# A minibinder against a DUF6455 domain from Rhodobacterales

The starting design was a helical minibinder of 66 residues, set against a DUF6455 domain-containing protein from Rhodobacterales.

Target sequence: MTIREALGSFYAVREARLGQMGDMLDITGAMTALERGLCGDSELQSAVIRCLNCRNDEACKAWLAKAEHGAPPPSFCPNAQLFDGLRPR

Starting binder: QNEEDLIEAMMGREAFKKLAKQTGLSKKELGKLYLKHLKKMKKKNKKLRAYYKKEIKIMKKALKKQ

Computed backbone of the complex, before any changes:
Amino acid sequence: MTIREALGSFYAVREARLGQMGDMLDITGAMTALERGLCGDSELQSAVIRCLNCRNDEACKAWLAKAEHGAPPPSFCPNAQLFDGLRPR
Amino acid sequence: QNEEDLIEAMMGREAFKKLAKQTGLSKKELGKLYLKHLKKMKKKNKKLRAYYKKEIKIMKKALKKQ
Repeated sequence: MTIREALGSFYAVREARLGQMGDMLDITGAMTALERGLCGDSELQSAVIRCLNCRNDEACKAWLAKAEHGAPPPSFCPNAQLFDGLRPR
Repeated sequence: QNEEDLIEAMMGREAFKKLAKQTGLSKKELGKLYLKHLKKMKKKNKKLRAYYKKEIKIMKKALKKQ
């Protein structure tokens, strides 16, 4: 594997996973609280790392494809508790 | 933990170790390349723009101390 291929693979996974995370925040209604800074910097960094280490990306894609806006975060998501706490009451 | 640990933490420790082994690049070199990636993602992933903006700032500080 070349240096270019190794870097490309590393970036592609991160781009996809964080795109999925953004979509999930939007669908679950947690994005507004995040944009207002109601999630601390270290909490958000931890959430990103949990997402990057997640082994459930196919389940995440399937859920994102079918979920209705306002749906609670799915239990398989390593950030489900965090995102649920950020949702409107 | 020091600034060098932060570079690894930001990139993911296990993924960082694998990437460093595959490329032979130093932590500083990988950090610089990752900074460029973060800037690209800030433009591409607008939903997480605030996250990328913060990460860019942290990575710049970490690299400056090298």

Binder helices 1 and 2 gathered around target Phe10, while helix 3 lay against target Tyr11 and Glu15. The following loop reached target Leu18, Asp23 and Asp26, and helix 4 covered target Asp41, Leu44 and Val48. All structures and binding outcomes here were computed, and none was checked by experiment.

## Charged side chains around the binder's last loop

My read on Lys47Tyr was a probable loss in predicted affinity. This loop lysine had formed salt bridges with target Asp23 and Asp26. Tyrosine kept the packing on target Gly22 and Met31 but gave up the charge pairing. Binder Lys40 and Asn45 also lost polar contacts, so the cost may not have been purely local.

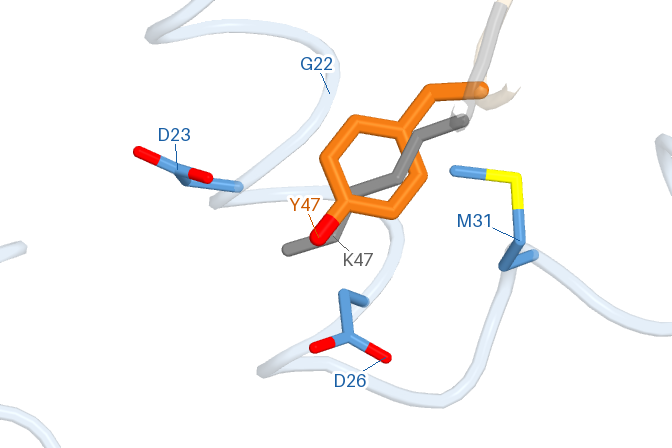
Lys47Tyr beside target Gly22, Asp23, Asp26 and Met31, with the old side chain gray, the new one orange and target residues blue. Only one of the repeated predictions is pictured each time, with dashes for its possible hydrogen bonds; the description keeps to bonds found in a majority of the models.

On this prediction, Glu55Asp would make binding weaker. The helix 4 glutamate had only grazed target Gln45, whereas aspartate paired with target Arg14. However, binder Lys40 and Lys44 lost their salt bridges to target Glu15, and binder Met11 its backbone hydrogen bond to target Arg14. The gains apparently did not cover the losses.

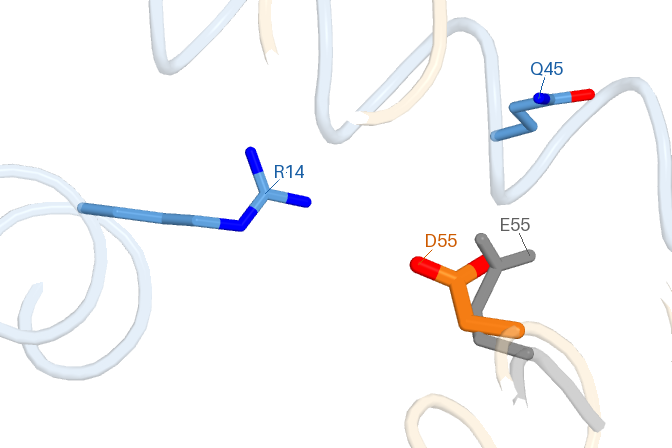
Glu55Asp with target Arg14 and Gln45.

As modelled, Lys44Phe left the binder much less sticky toward the target. Lysine in helix 3 had paired with target Glu15, while phenylalanine found no lasting partner. Binder Lys40 and Asn45 lost their polar contacts too. An uncharged ring was presumably a poor match for this acidic spot, and the starting design remained the current lead.

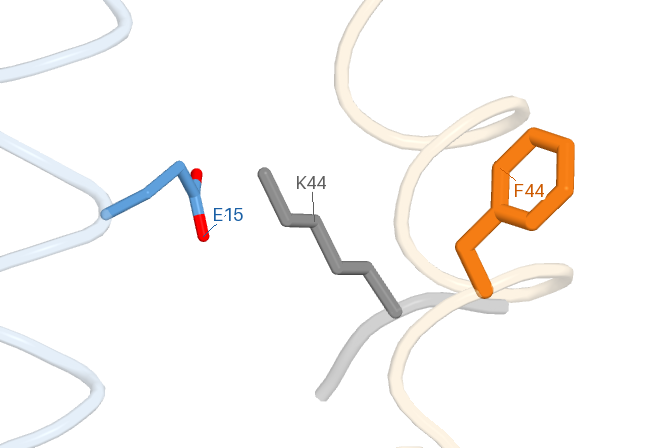
Lys44Phe with target Glu15.

## The target's leucine patch and Phe10

I read Tyr51Ile as a gain in predicted affinity, and this mutant became the current lead. Tyrosine in helix 4 had rested on target Leu44 and Val48, whereas isoleucine touched target Leu18, Leu34 and Leu44. A compact, branched side chain probably fitted better among these leucines. Binder His37 and Tyr52 also gained hydrogen bonds to target Glu15, while binder Lys40 and Lys44 let go of it.

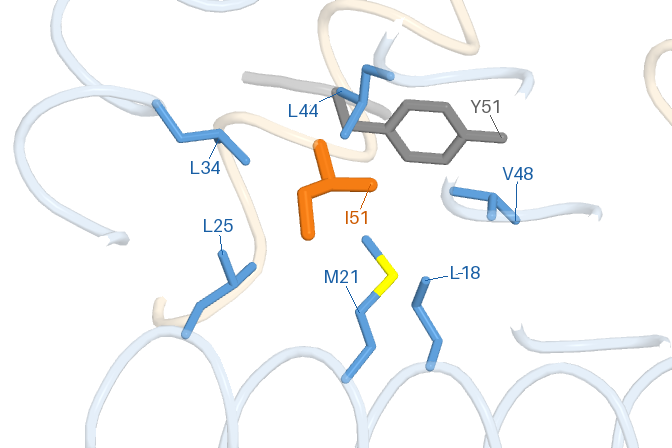
Tyr51Ile among target Leu18, Met21, Leu25, Leu34, Leu44 and Val48.

Leu48Thr was predicted to weaken binding. The loop leucine had packed against target Leu18, which the smaller, more polar threonine hardly reached. Binder Ile51 also slipped off target Leu18 and Leu34 toward Met21, suggesting that Leu48 helped hold this hydrophobic cluster together.

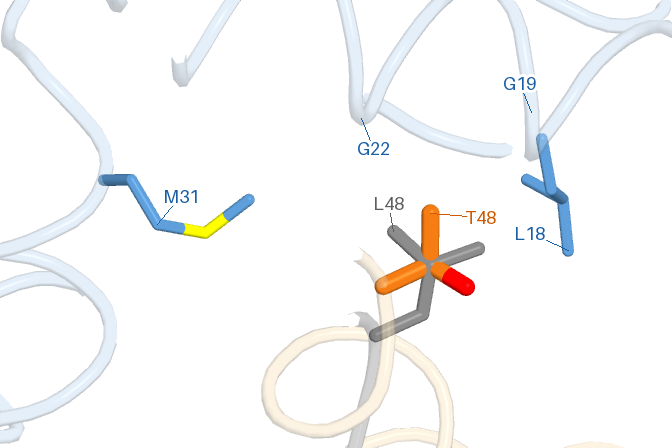
Leu48Thr with target Leu18, Gly19, Gly22 and Met31.

In the model, Met11Phe made the binder stickier, and it was carried forward alongside Ile51. Both side chains packed from helix 1 onto target Phe10, but a rigid aromatic ring may have complemented it better than flexible methionine. Binder Leu25 also picked up a contact with target Ile3.

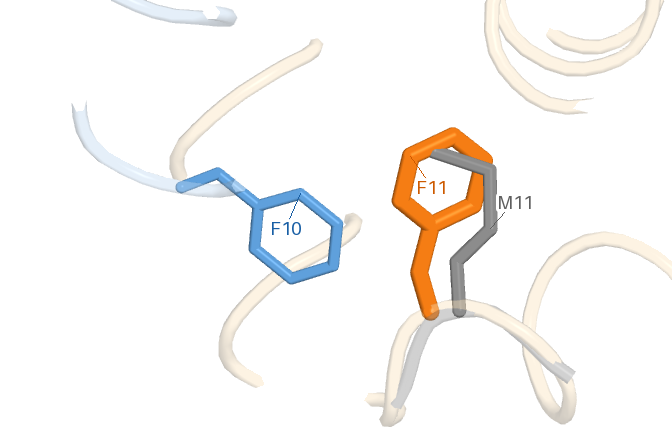
Met11Phe against target Phe10.

## Along the binder's helix 4

For Ala50Thr, my read was no real difference in predicted affinity, so alanine stayed. Threonine kept the contact with target Glu35 and added target Leu34, but that extra packing seemed to count for little.

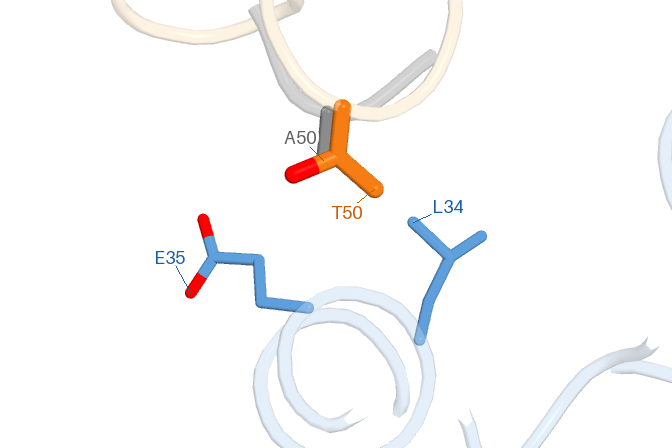
Ala50Thr with target Leu34 and Glu35.

By the prediction, Glu55Arg would bind more weakly. In the current lead, Glu55 had come to form a salt bridge with target Arg14. Arginine instead hydrogen-bonded to target Gln45 and packed on Val48, plausibly a poor trade for that charge pair. Since aspartate had also fared worse on the starting design, reach may have mattered here as well as charge.

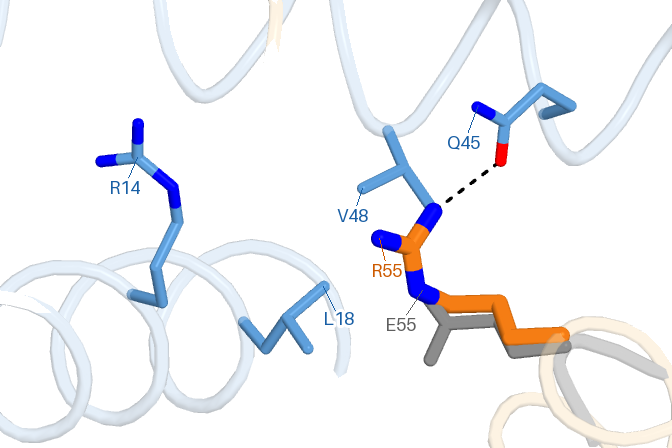
Glu55Arg with target Arg14, Leu18, Gln45 and Val48.

Tyr52Leu rendered the modelled binder far less sticky. Tyrosine had hydrogen-bonded to target Glu15 while packing on both Glu15 and Leu18. Leucine, shorter and without a hydroxyl, merely brushed target Leu18. Distant contacts with target Ile3, Leu7 and Phe10 shifted too, so the tyrosine may have helped seat the whole binder.

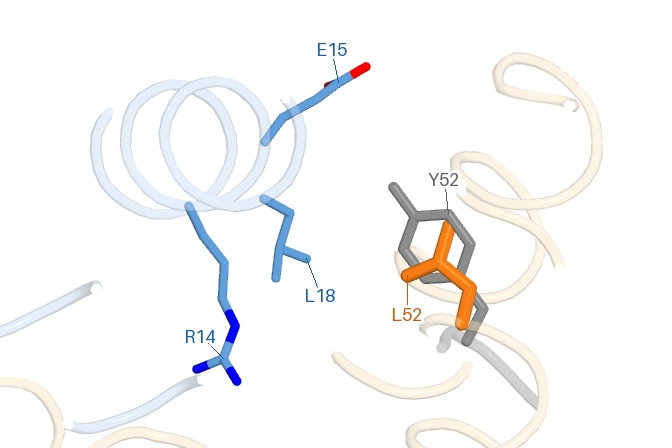
Tyr52Leu with target Arg14, Glu15 and Leu18.

## The rim of the interface and helix 4

I read Gln22Asp as leaving predicted affinity about the same, and it was not kept. Glutamine in helix 2 had packed on target Ala6, while aspartate only skimmed target Met1 and Ala6. That peripheral contact apparently contributed little.

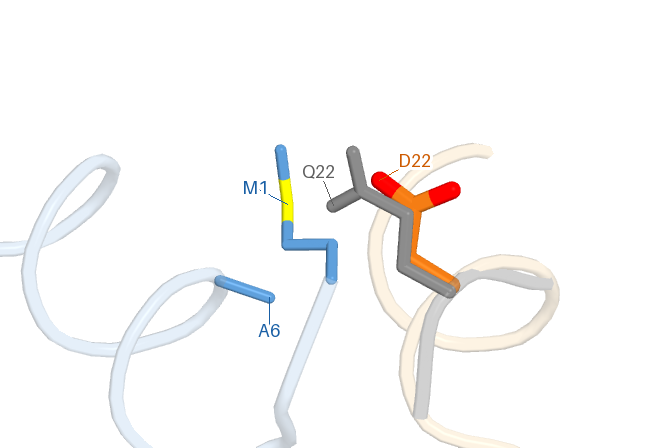
Gln22Asp near target Met1 and Ala6.

Together, Ala9Pro, Leu30Met and Glu55Lys were predicted to make binding much weaker. Binder positions 9 and 30 had scarcely touched the target and gained nothing, while Lys55 gave up the salt bridge to target Arg14. Proline could also have strained helix 1, so the blame could not be pinned on one mutation.

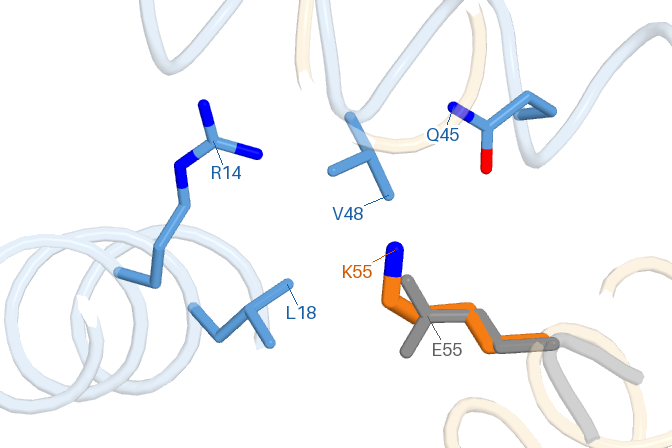
Glu55Lys with target Arg14, Leu18, Gln45 and Val48.

Tried on the current lead, Lys47Tyr left the modelled binder about as sticky as before, and lysine stayed. The salt bridges to target Asp23 and Asp26 disappeared again, but tyrosine now hydrogen-bonded to target Asp23 and the backbone of Gly22 and Asp23. Those bonds may have compensated, showing how a mutation's effect can depend on its background.

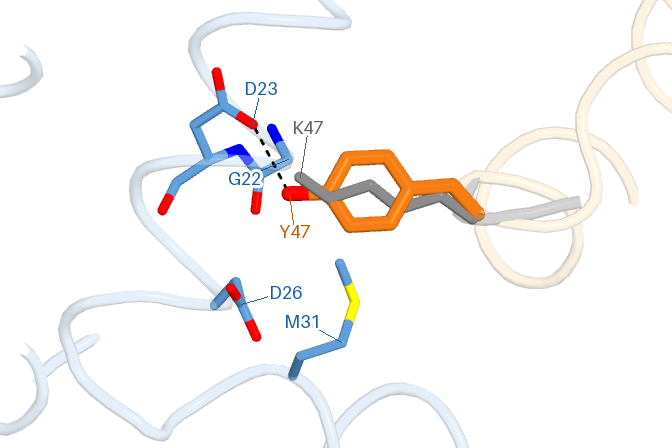
Lys47Tyr with target Gly22, Asp23, Asp26 and Met31.

My read on Thr23Ser, Ile51Phe and Lys54Tyr together was a large loss in predicted affinity. Ser23 still touched target Ile3. Phe51 reached target Met21 and Leu25 but left Leu18, as did binder Tyr52. Tyr54 made new backbone hydrogen bonds but lacked lysine's salt bridge to target Asp41. Crowding among the leucines and the missing charge were both plausible causes, though neither was isolated.

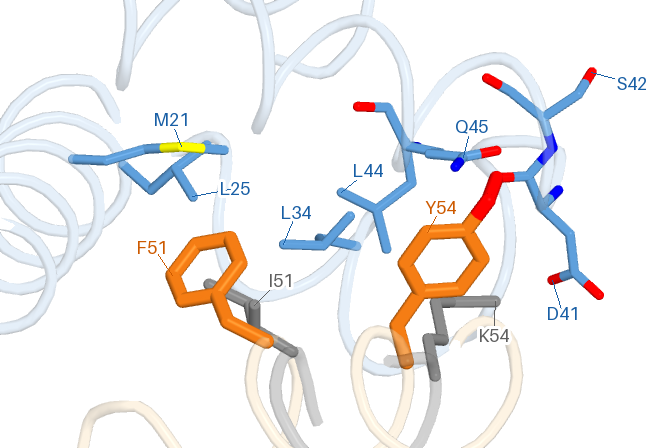
Ile51Phe and Lys54Tyr with target Met21, Leu25, Leu34, Asp41, Ser42, Leu44 and Gln45.

On this prediction, Ala9Val, Thr23Leu and Tyr52Leu would jointly make binding far weaker. Val9 gained packing on target Ile49, and Leu23 spread from target Ile3 onto Ala6 and Leu7. Leu52 again lost its hold on target Glu15 and Leu18. Given its showing alone, Tyr52Leu was the likeliest cause, and the added packing did not rescue it.

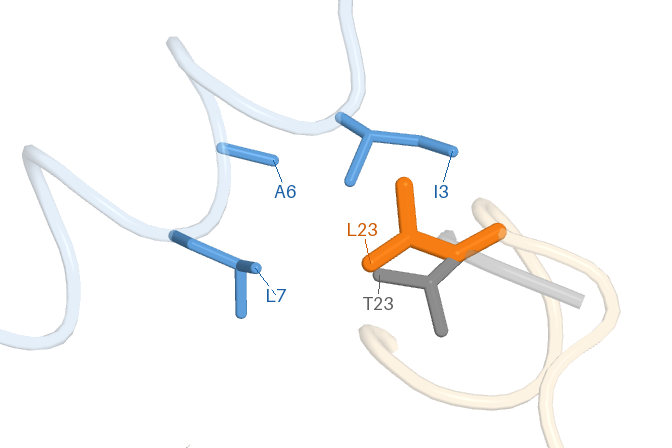
Thr23Leu with target Ile3, Ala6 and Leu7.

## Polar contacts on helices 3 and 4

As modelled, Leu33Asp, Lys54Arg and Ile58Met together made the binder stickier, and all were carried forward. Asp33 kept leucine's contacts with target Leu7 and Tyr11, adding a salt bridge to target Arg4 and another hydrogen bond to Tyr11. Arg54 kept the pairing with target Asp41 and extended lysine's backbone bonding from target Cys39 to Leu34 and Gly40. Met58 packed on target Asp41 and Gln45, as isoleucine had. The added polar contacts were a reasonable explanation, but no mutation could be credited alone.

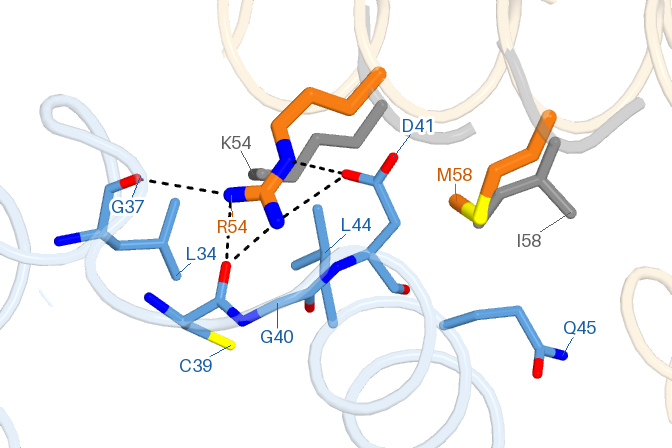
Lys54Arg and Ile58Met with target Leu34, Gly37, Cys39, Gly40, Asp41, Leu44 and Gln45.

I read Tyr34Thr, His37Tyr and Glu55Lys together as a large drop in predicted affinity. Thr34 held target Tyr11 but lost tyrosine's packing on target Phe10 and Arg14 and its hydrogen bond to Arg14. Tyr37 lost histidine's grip on target Glu15, and Lys55 traded the salt bridge with target Arg14 for a hydrogen bond to Gln45. Their combined retreat from target Arg14 and Glu15 probably explained the result.

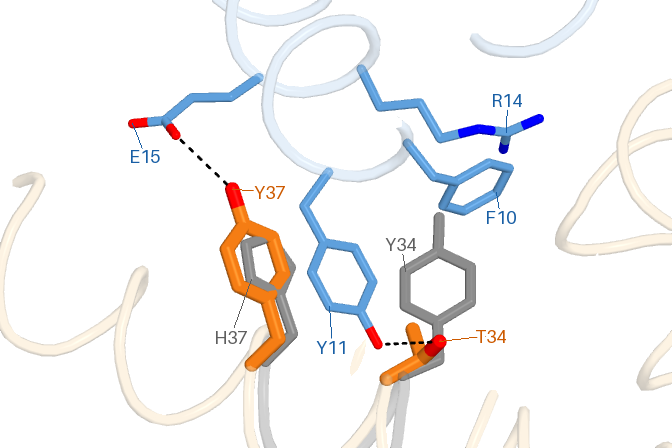
Tyr34Thr and His37Tyr with target Phe10, Tyr11, Arg14 and Glu15.

## What this target wants from a binder

The best design carried Met11Phe, Leu33Asp, Tyr51Ile, Lys54Arg and Ile58Met. Its predicted binding was far better than the starting design's, with a confidently modelled interface.

Final binder: QNEEDLIEAMFGREAFKKLAKQTGLSKKELGKDYLKHLKKMKKKNKKLRAIYKREIKMMKKALKKQ

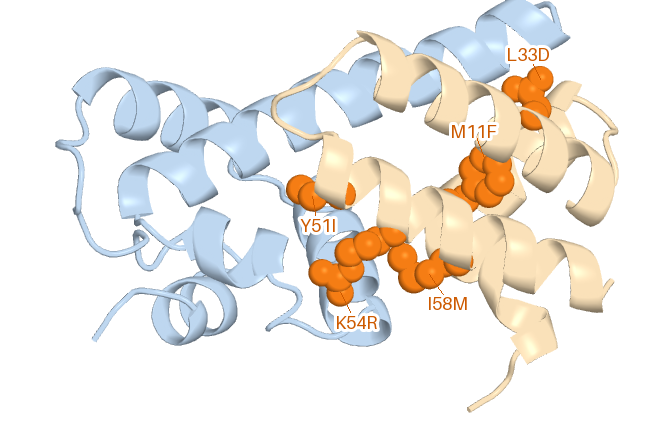
The whole final complex, with the target pale blue, the binder pale orange and side chains that differ from the start as orange spheres.

The predictions favored hydrophobic cover in two places: binder Phe11, with Ala15 and Leu19, on target Phe10, and binder Leu48 and Ile51 on the patch formed by target Leu18, Leu34 and Leu44. Between these, they favored side chains that both packed and hydrogen-bonded, most clearly binder Tyr52 at target Glu15. Binder Tyr34 and His37 played similar roles, though they were only changed as part of a group.

The preferred design also matched the target's charges, with binder Glu55 opposite Arg14, Asp33 opposite Arg4, Arg54 opposite Asp41, and Lys47 opposite Asp23 and Asp26. Binder positions 22 and 50 tolerated the substitutions tried, while tolerance at 47 depended on the background.

The predictions argued against leucine at binder position 52, threonine at 48, a positive charge at 55 and, at least in the starting design, phenylalanine at 44 or aspartate at 55. Aromatic rings at 51 also looked less suitable than isoleucine. Extra contacts were not enough when they came at the expense of the hold on target Arg14, Glu15 and Leu18.